# Designing a minibinder against a phage tail terminator-like protein

The target, a phage tail terminator-like protein from Snodgrassella (possibly one domain of it): MLFNHISNALEQRLAALPNAPPVYYDNQVPEIPPKGAFFIAKNLPKPTIIDTLDATEIYSGIFSINVYTPAGTGRAMAENYADALHGFFFNKRFNGLLTSTVSCSQGMTTATHYMVNVSIRYQTITE

The starting design, a 63-residue minibinder: DDAEDEVLKMMNDAYKKMVKSVEKNVKDGKKRKKMLKELRSSLKKMVRSFLEFAAAQRAAAAQ

Modelled complex:
């Protein structure tokens, strides 16, 4: 499985999340943030592991999503997005990937914004 | 780890954007200083919680 296939699989799955806000990837983030909620997502590959018995490569990494929400009710909104992301990715198999665990960080709060990080661990599957 | 370091970079980038937002939108100097102090504390908590989750996930994968 090629690296661009892995990123495409993760991004396509995220794009299918019901009621997802706008999602931005890598350096495509607007300099002026949107007024509503949005995600910034990035695939962060780990070093490749090779199975020495049959030379099978296992690719793994973190699909990292910063969830931004407006201030005010933004903590609850961000927690709802984190719960939805957890249910959508926890222990799921799709397009040759296993997305195994999902974590949600402590949040950052100001008068204007709220943000949490949701980290999704994945690996390739040989089946 | 390189993947974990890049997650930390994503958190720091978010922090920098929030700092700019506070500086632009909060005109009272005393309130602004207090909010920036709290934001820095929040970043530290976010980083710590992520590193704790990452360590727990590595331990579970080793089982």
């Amino acid at each position: 499985m090629l690296f661009n296939h892995i990123s495409n699989a993760l991004e396509q799955r995220l794009a299918a999340l019901p009621n997802a806000p706008p999602v931005y990837y890598d350096n495509q983030v607007p300099e002026i943030p949107p007024k509503g909620a949005f995600f910034i997502a990035k695939n962060l590959p780990k070093p490749t592991i090779i199975d020495t018995l049959d030379a099978t490569e296992i690719y793994s990494g973190i699909f990292s999503i910063n969830v931004y929400t407006p201030a005010g009710t933004g903590r609850a909104m961000a927690e709802n997005y984190a719960d939805a992301l957890h249910g959508f990715f926890f222990n799921k198999r799709f397009n040759g990937l296993l997305t195994s665990t999902v974590s949600c960080s402590q949040g950052m709060t100001t008068a204007t914004h709220y943000m949490v990080n949701v980290s999704i661990r994945y690996q390739t599957i040989t089946e | 780890d390189d993947a974990e370091d890049e997650v930390l970079k994503m958190m720091n980038d978010a922090y920098k954007k929030m700092v700019k937002s506070v500086e632009k939108n909060v005109k009272d100097g005393k309130k602004r200083k207090k909010m920036l102090k709290e934001l820095r504390s929040s970043l530290k908590k976010m980083v710590r919680s992520f590193l704790e989750f990452a360590a727990a996930q590595r331990a579970a994968a080793a089982q």

The binder lays two helices across a site made mostly of strands. Helix 1 runs from target K46, L44 and I62, past N66, toward M115 and T110. Helix 2 returns along the target loop from A111 to Q106 and reaches the strand bearing S103 and T101. All structures here are predicted, and every outcome is computed from their interfaces rather than measured.

Each round changes the reference, which is the best design so far and begins as the starting design.

Round 1. The changes are D13->G, S42->D and L43->F. Binder D13 has no steady contact with the target, while S42 and L43 both rest against target M108. The variant is predicted to bind about as well as the reference and is not kept. D42 and F43 still touch M108, and D42 adds a hydrogen bond to the target T109 backbone, but binder M10 loses its backbone hydrogen bond to target N66. Gain and loss may cancel.

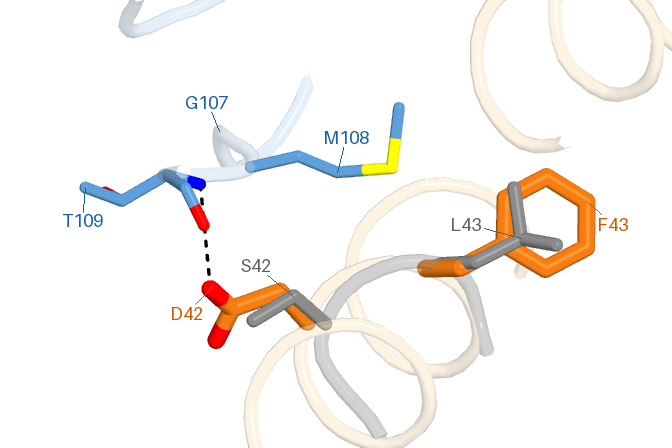
S42->D and L43->F beside target G107, M108 and T109, with old side chains in gray, new ones in orange and target residues in blue. Here and below, any dashes link polar atoms that lie close in one sampled model; the discussion ignores those that don't recur across predictions.

Round 2. A3->I replaces an alanine lying against target L44 and I62, and M46->E replaces a methionine packed on target Q106, G107, M108 and M115. Predicted binding is far worse, and the variant finds no reliable placement. A carboxylate among methionines would be costly to bury, and isoleucine may crowd position 3, but this round cannot separate the two effects.

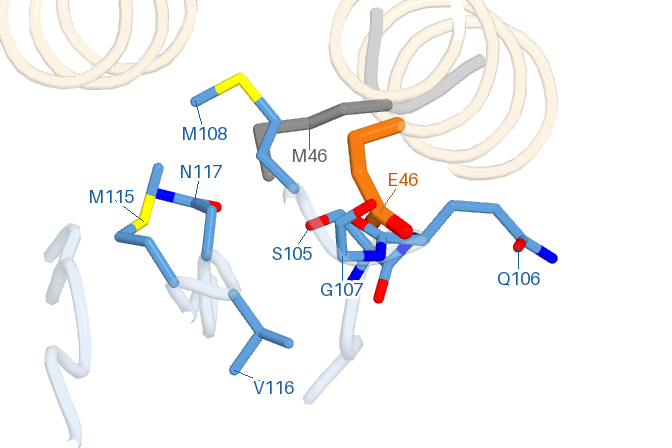
M46->E, overlaid on the reference pose, near target Q106, G107, M108 and M115.

Round 3. This round combines K17->L, L39->H and L43->F. Binder K17 grazes target V29, L39 touches target M108 and T110, and L43 touches M108. Predicted binding is essentially unchanged, so the reference stays. L17 makes no steady contact, F43 stays on M108, and H39 keeps T110 while hydrogen-bonding to the target T109 backbone, as binder S42 now also does. Binder M18 loses target M108 and M115, and binder M46 loses G107, so the new polar contacts may only repay lost packing.

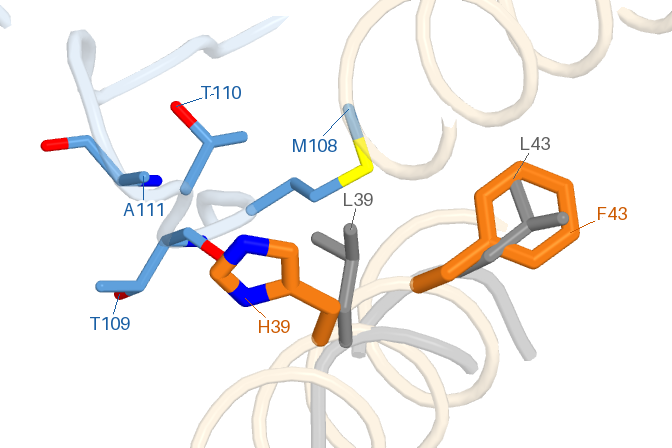
L39->H and L43->F beside target M108, T109, T110 and A111.

Round 4. S41->K changes a helix 2 serine that has no steady contact with the target. The variant is predicted to bind neither better nor worse and is set aside. The lysine finds no partner either, which probably explains why its length and charge matter so little.

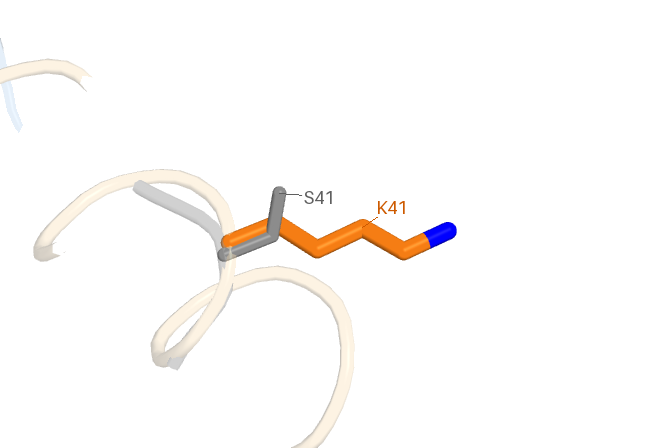
S41->K, with no target residue close enough to be drawn.

Round 5. M18->F changes a helix 1 methionine that packs against target M108, T110 and M115. The result is predicted to bind far worse, and its position on the target becomes uncertain. Both side chains are hydrophobic, so shape is the likely difference: methionine can bend between its neighbours where a rigid ring may not fit.

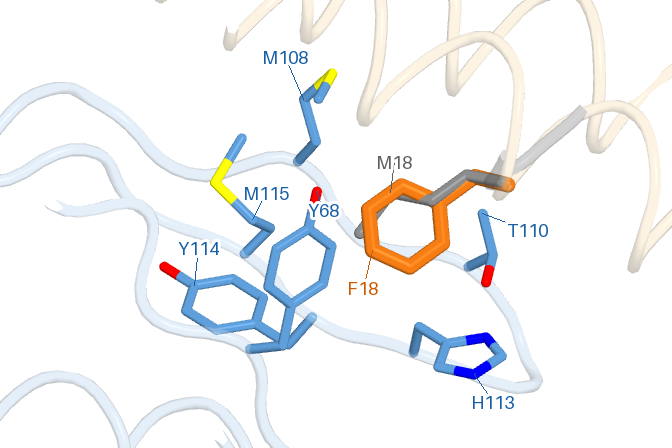
M18->F, overlaid on the reference pose, among target Y68, M108, T110, H113 and M115.

Round 6. The change is M10->S. Binder M10 spreads over target I40, K42, S64 and N66, with a backbone hydrogen bond to N66. With serine, the design is predicted to bind worse, and no dependable binding arrangement emerges. A short polar side chain presumably leaves bare the strand surface that methionine covers.

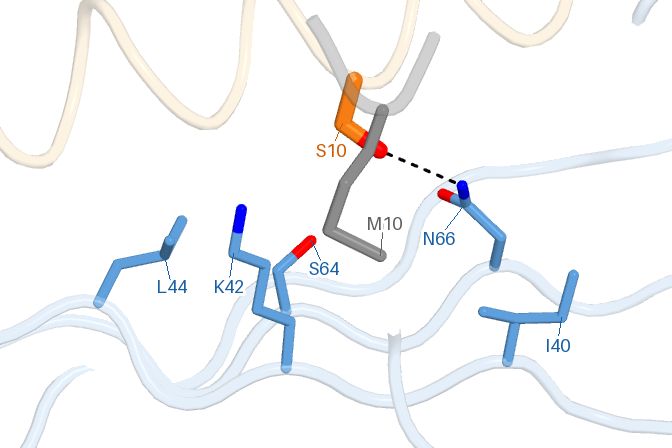
M10->S near target I40, K42, S64 and N66.

Round 7. Q57->E changes a helix 2 glutamine that hydrogen-bonds to target T101 and lies against T101 and R121. This variant is predicted to bind better and becomes the reference. E57 keeps the hydrogen bond and adds a salt bridge to target R121. Glutamate has nearly the shape of glutamine, so the gain probably comes from placing a complementary charge in an existing fit. Elsewhere, binder D2 gains target P47 and binder A3 leaves L44.

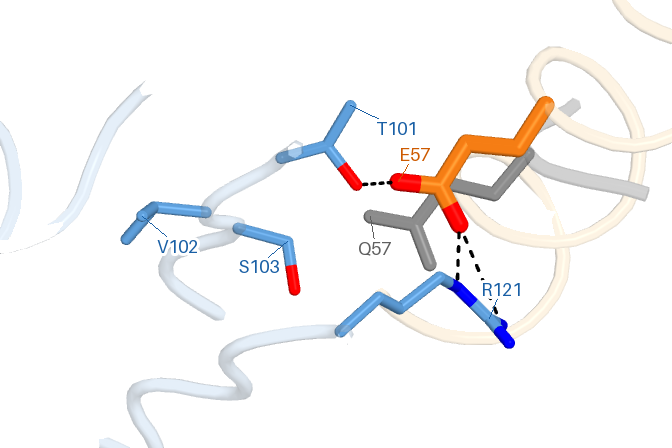
Q57->E beside target T101, S103 and R121.

Round 8. E6->K reverses the charge of a helix 1 residue that leans on target L44. Predicted binding improves, and K6 is carried forward with E57. The lysine leans on the same leucine, so the contacts do not explain the gain. One possibility is that a positive charge steadies the binder's very acidic first turns.

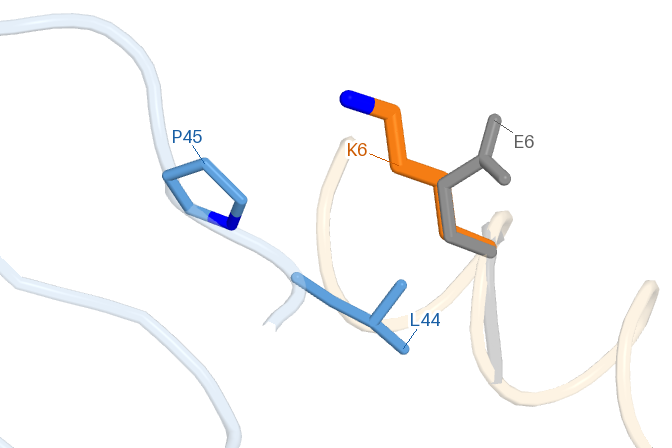
E6->K beside target L44 and P45.

Round 9. A14->G removes a methyl group that lightly touches target N66, Y68, M108 and M115. The variant is predicted to bind far worse and is dropped. G14 no longer reaches M108, and other contacts shift: binder K17 gains target I40 and binder M18 gains H113 and Y114, while binder D1 loses its salt bridge to target K46 and binder M46 loses Q106. Glycine may let the helix settle differently, at a cost that depends on the surrounding residues.

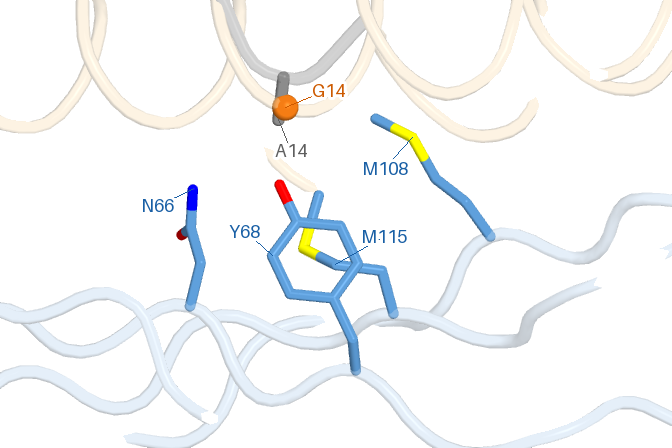
A14->G facing target N66, Y68, M108 and M115.

Round 10. A3->V enlarges an alanine that now sits against target K46 and I62. Binding is predicted to be far worse. V3 touches L44 and I62 instead, and the salt bridge from binder D1 to target K46 disappears. A branched side chain probably displaces this end of the helix, which suggests that the isoleucine of round 2 may have been harmful too.

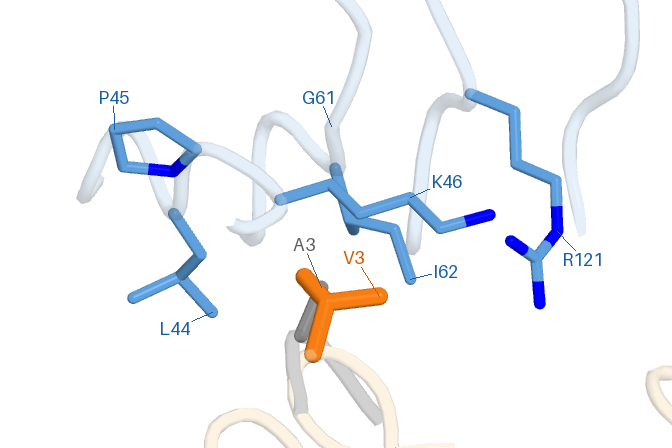
A3->V near target L44, K46 and I62.

Round 11. A3->F, L43->A and E57->Y are made together. Binder A3 touches target K46 and I62, L43 touches target M108, and E57 has its hydrogen bond to target T101 and salt bridge to R121. The combination is predicted to bind far worse and yields no trustworthy model of the complex. Crowding at position 3, lost packing at 43 and lost charge at 57 are all plausible causes, and none is isolated.

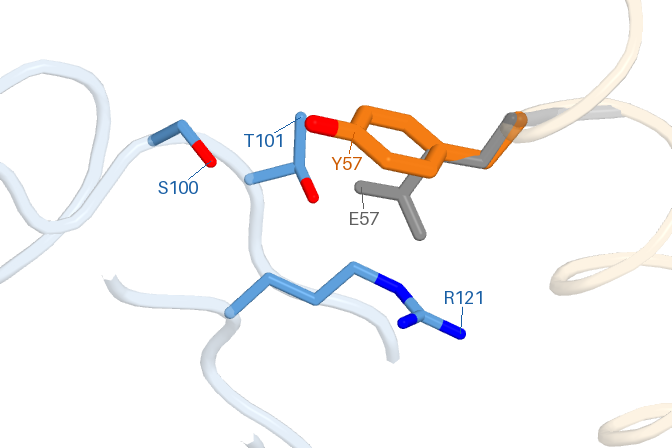
E57->Y, overlaid on the reference pose, near target S100, T101 and R121.

Round 12. S49->I changes a helix 2 serine that lies on target S105 and Q106 and hydrogen-bonds to the Q106 backbone. Predicted binding falls sharply, leaving the binder without a well-defined position. Isoleucine has no hydroxyl to offer that backbone, and its bulk may also hold the helix away from the loop.

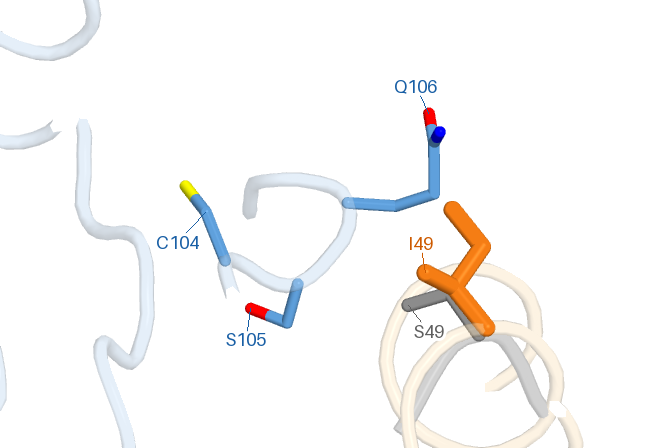
S49->I, overlaid on the reference pose, beside target C104, S105 and Q106.

Round 13. V7->P changes the helix 1 valine that packs on target L44 and I62. The proline variant is predicted to bind far worse and cannot be placed with confidence. Proline lacks the amide hydrogen needed within a helix, so it probably distorts helix 1 as well as disturbing this hydrophobic contact.

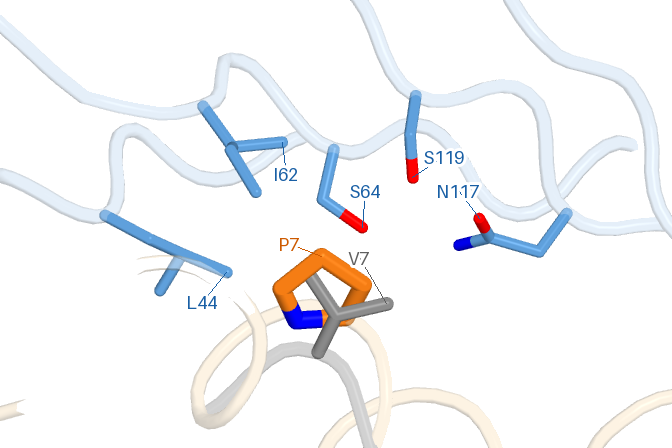
V7->P, overlaid on the reference pose, near target L44, I62 and S64.

Round 14. M35->R changes a helix 2 methionine resting on target A111. There is no appreciable change in predicted binding, and the reference stands. R35 only brushes A111, and a few packing contacts shift elsewhere. The position lies at the rim, where a charged group can probably stay in water and the lost packing costs little.

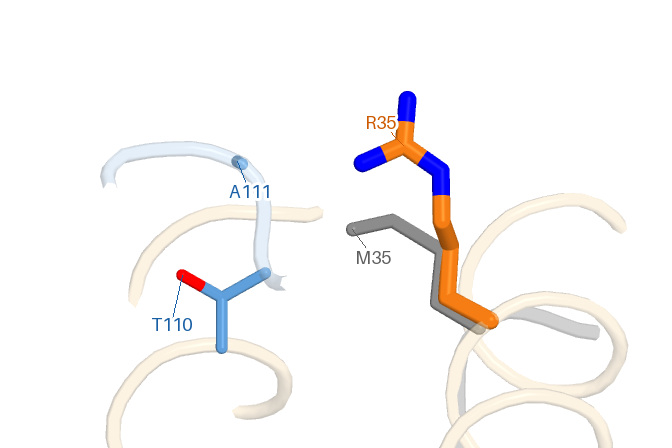
M35->R beside target T110 and A111.

Round 15. V22->T swaps a methyl for a hydroxyl on a helix 1 residue that only just reaches target T110. The design is predicted to bind better, and T22 joins the reference. Its contact with T110 remains faint, while far away binder K6 gains a hydrogen bond to the target P45 backbone and binder D1 loses its salt bridge to K46. Threonine may suit this polar edge, but its own contacts do not account for the gain.

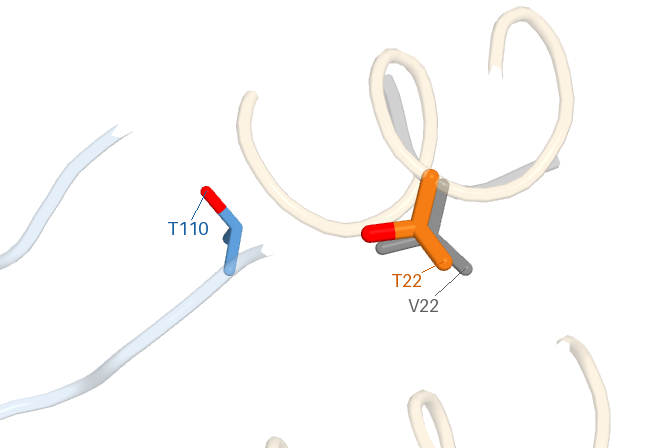
V22->T beside target T110.

Round 16. M11->E changes a helix 1 methionine that lies against target N117. The variant is predicted to bind worse and is not kept. E11 still touches N117, and the salt bridge from binder D1 to target K46 returns. The likely cost is a charge partly shielded from water without an opposite charge to pair with.

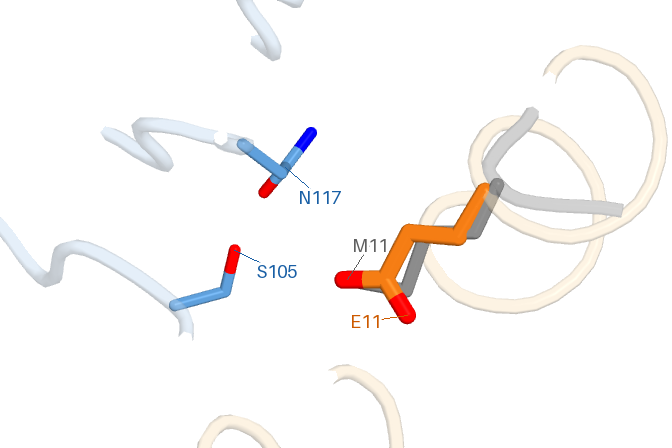
M11->E near target S105 and N117.

Round 17. A14->N puts a larger, polar residue where alanine lightly touches target N66, Y68, M108 and M115. Predicted binding is far worse, with no convincing placement of the binder. The helix passes close to the target here, and there is probably too little room for an amide side chain.

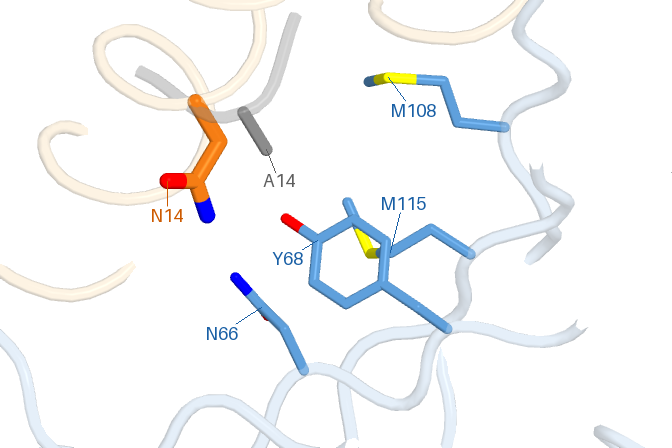
A14->N facing target N66, Y68, M108 and M115.

Round 18. A14->G is paired with S21->L. Binder A14 has the same light contacts as in the previous round, and S21 grazes target T112. The pair is predicted to bind better, and both changes enter the reference. G14 again loses M108, but L21 packs on target H113, binder K17 gains target I40, and binder M10 gains target A41 and a backbone hydrogen bond to N66. Glycine may allow a closer approach that pays off once leucine supports the helix farther along. The contrast with round 9 cannot be credited to leucine alone, however, since T22 is also present now.

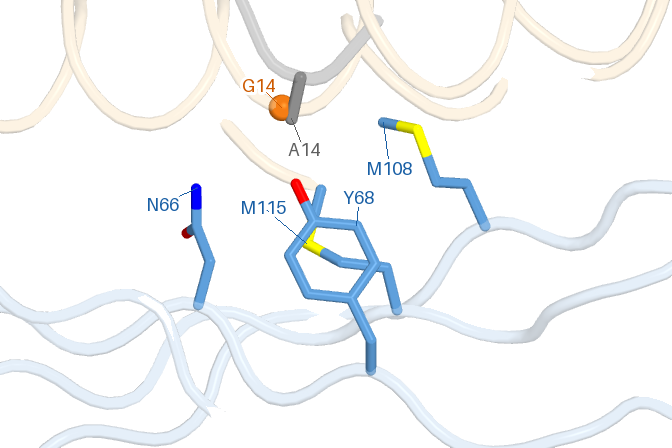
A14->G near target N66, Y68, M108 and M115.

Round 19. The changes are Y15->Q, L21->W and N25->V, at binder residues that pack on target M108, H113 and T112, respectively. Together they are predicted to bind better, and all are kept. Q15 stays on M108, V25 only brushes T112, and W21 spreads across target P33, F38, Y68 and H113. Binder T22 now hydrogen-bonds to target T110, while binder M10 loses I40. The broad indole ring on a largely aromatic patch is the most plausible source of the gain, although no variant tests it alone.

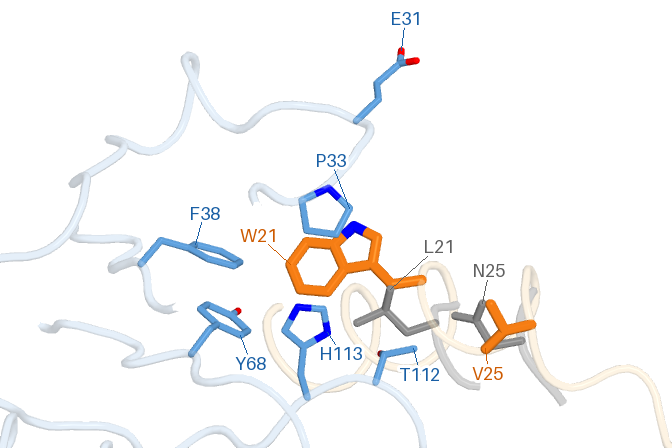
L21->W and N25->V near target P33, F38, Y68, T112 and H113.

The design from round 19 is the best overall. It carries E6->K, A14->G, Y15->Q, S21->W, V22->T, N25->V and Q57->E, has a confidently modelled interface, and is predicted to bind far better than the starting design.

Its sequence is: DDAEDKVLKMMNDGQKKMVKWTEKVVKDGKKRKKMLKELRSSLKKMVRSFLEFAAAERAAAAQ

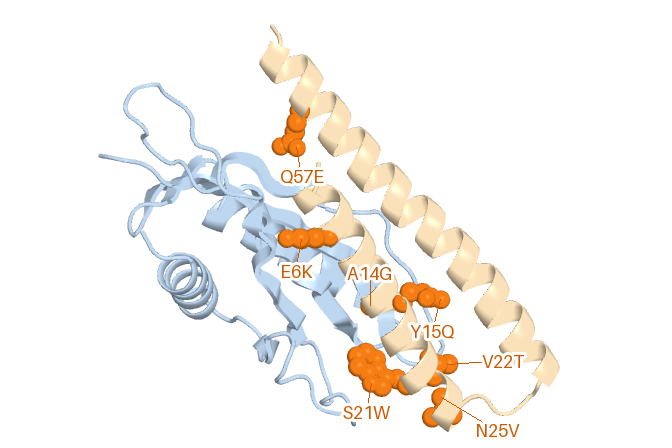
The whole final complex, with the target in pale blue, the binder in pale orange and side chains that differ from the start as orange spheres.

Against this target, the predictions favor a flexible, uncharged core. Binder M18 and M46 pack around target M108 and M115, M10 covers the strands near target K42 and N66, and M11 lies on target N117. Where helix 1 runs close, they favor small residues: alanine at 3, beside V7 on target L44 and I62, and alanine or glycine at 14, with glycine succeeding only alongside T22 and a larger hydrophobic residue at 21. The best design fills that position with tryptophan, against target P33, F38, Y68 and H113.

Around this core, the predictions favor polar groups with a partner: serine at binder position 49 for the target Q106 backbone, glutamate at 57 for target T101 and R121, and threonine at 22 beside target T110. Lysine is preferred to glutamate at 6, while positions 35 and 41 accept a positive charge without predicted benefit. The changes to avoid are added bulk at 3, 14 or 49, a rigid ring at 18, a short side chain at 10, proline at 7, and an unpaired acid at 11 or, less certainly, at 46.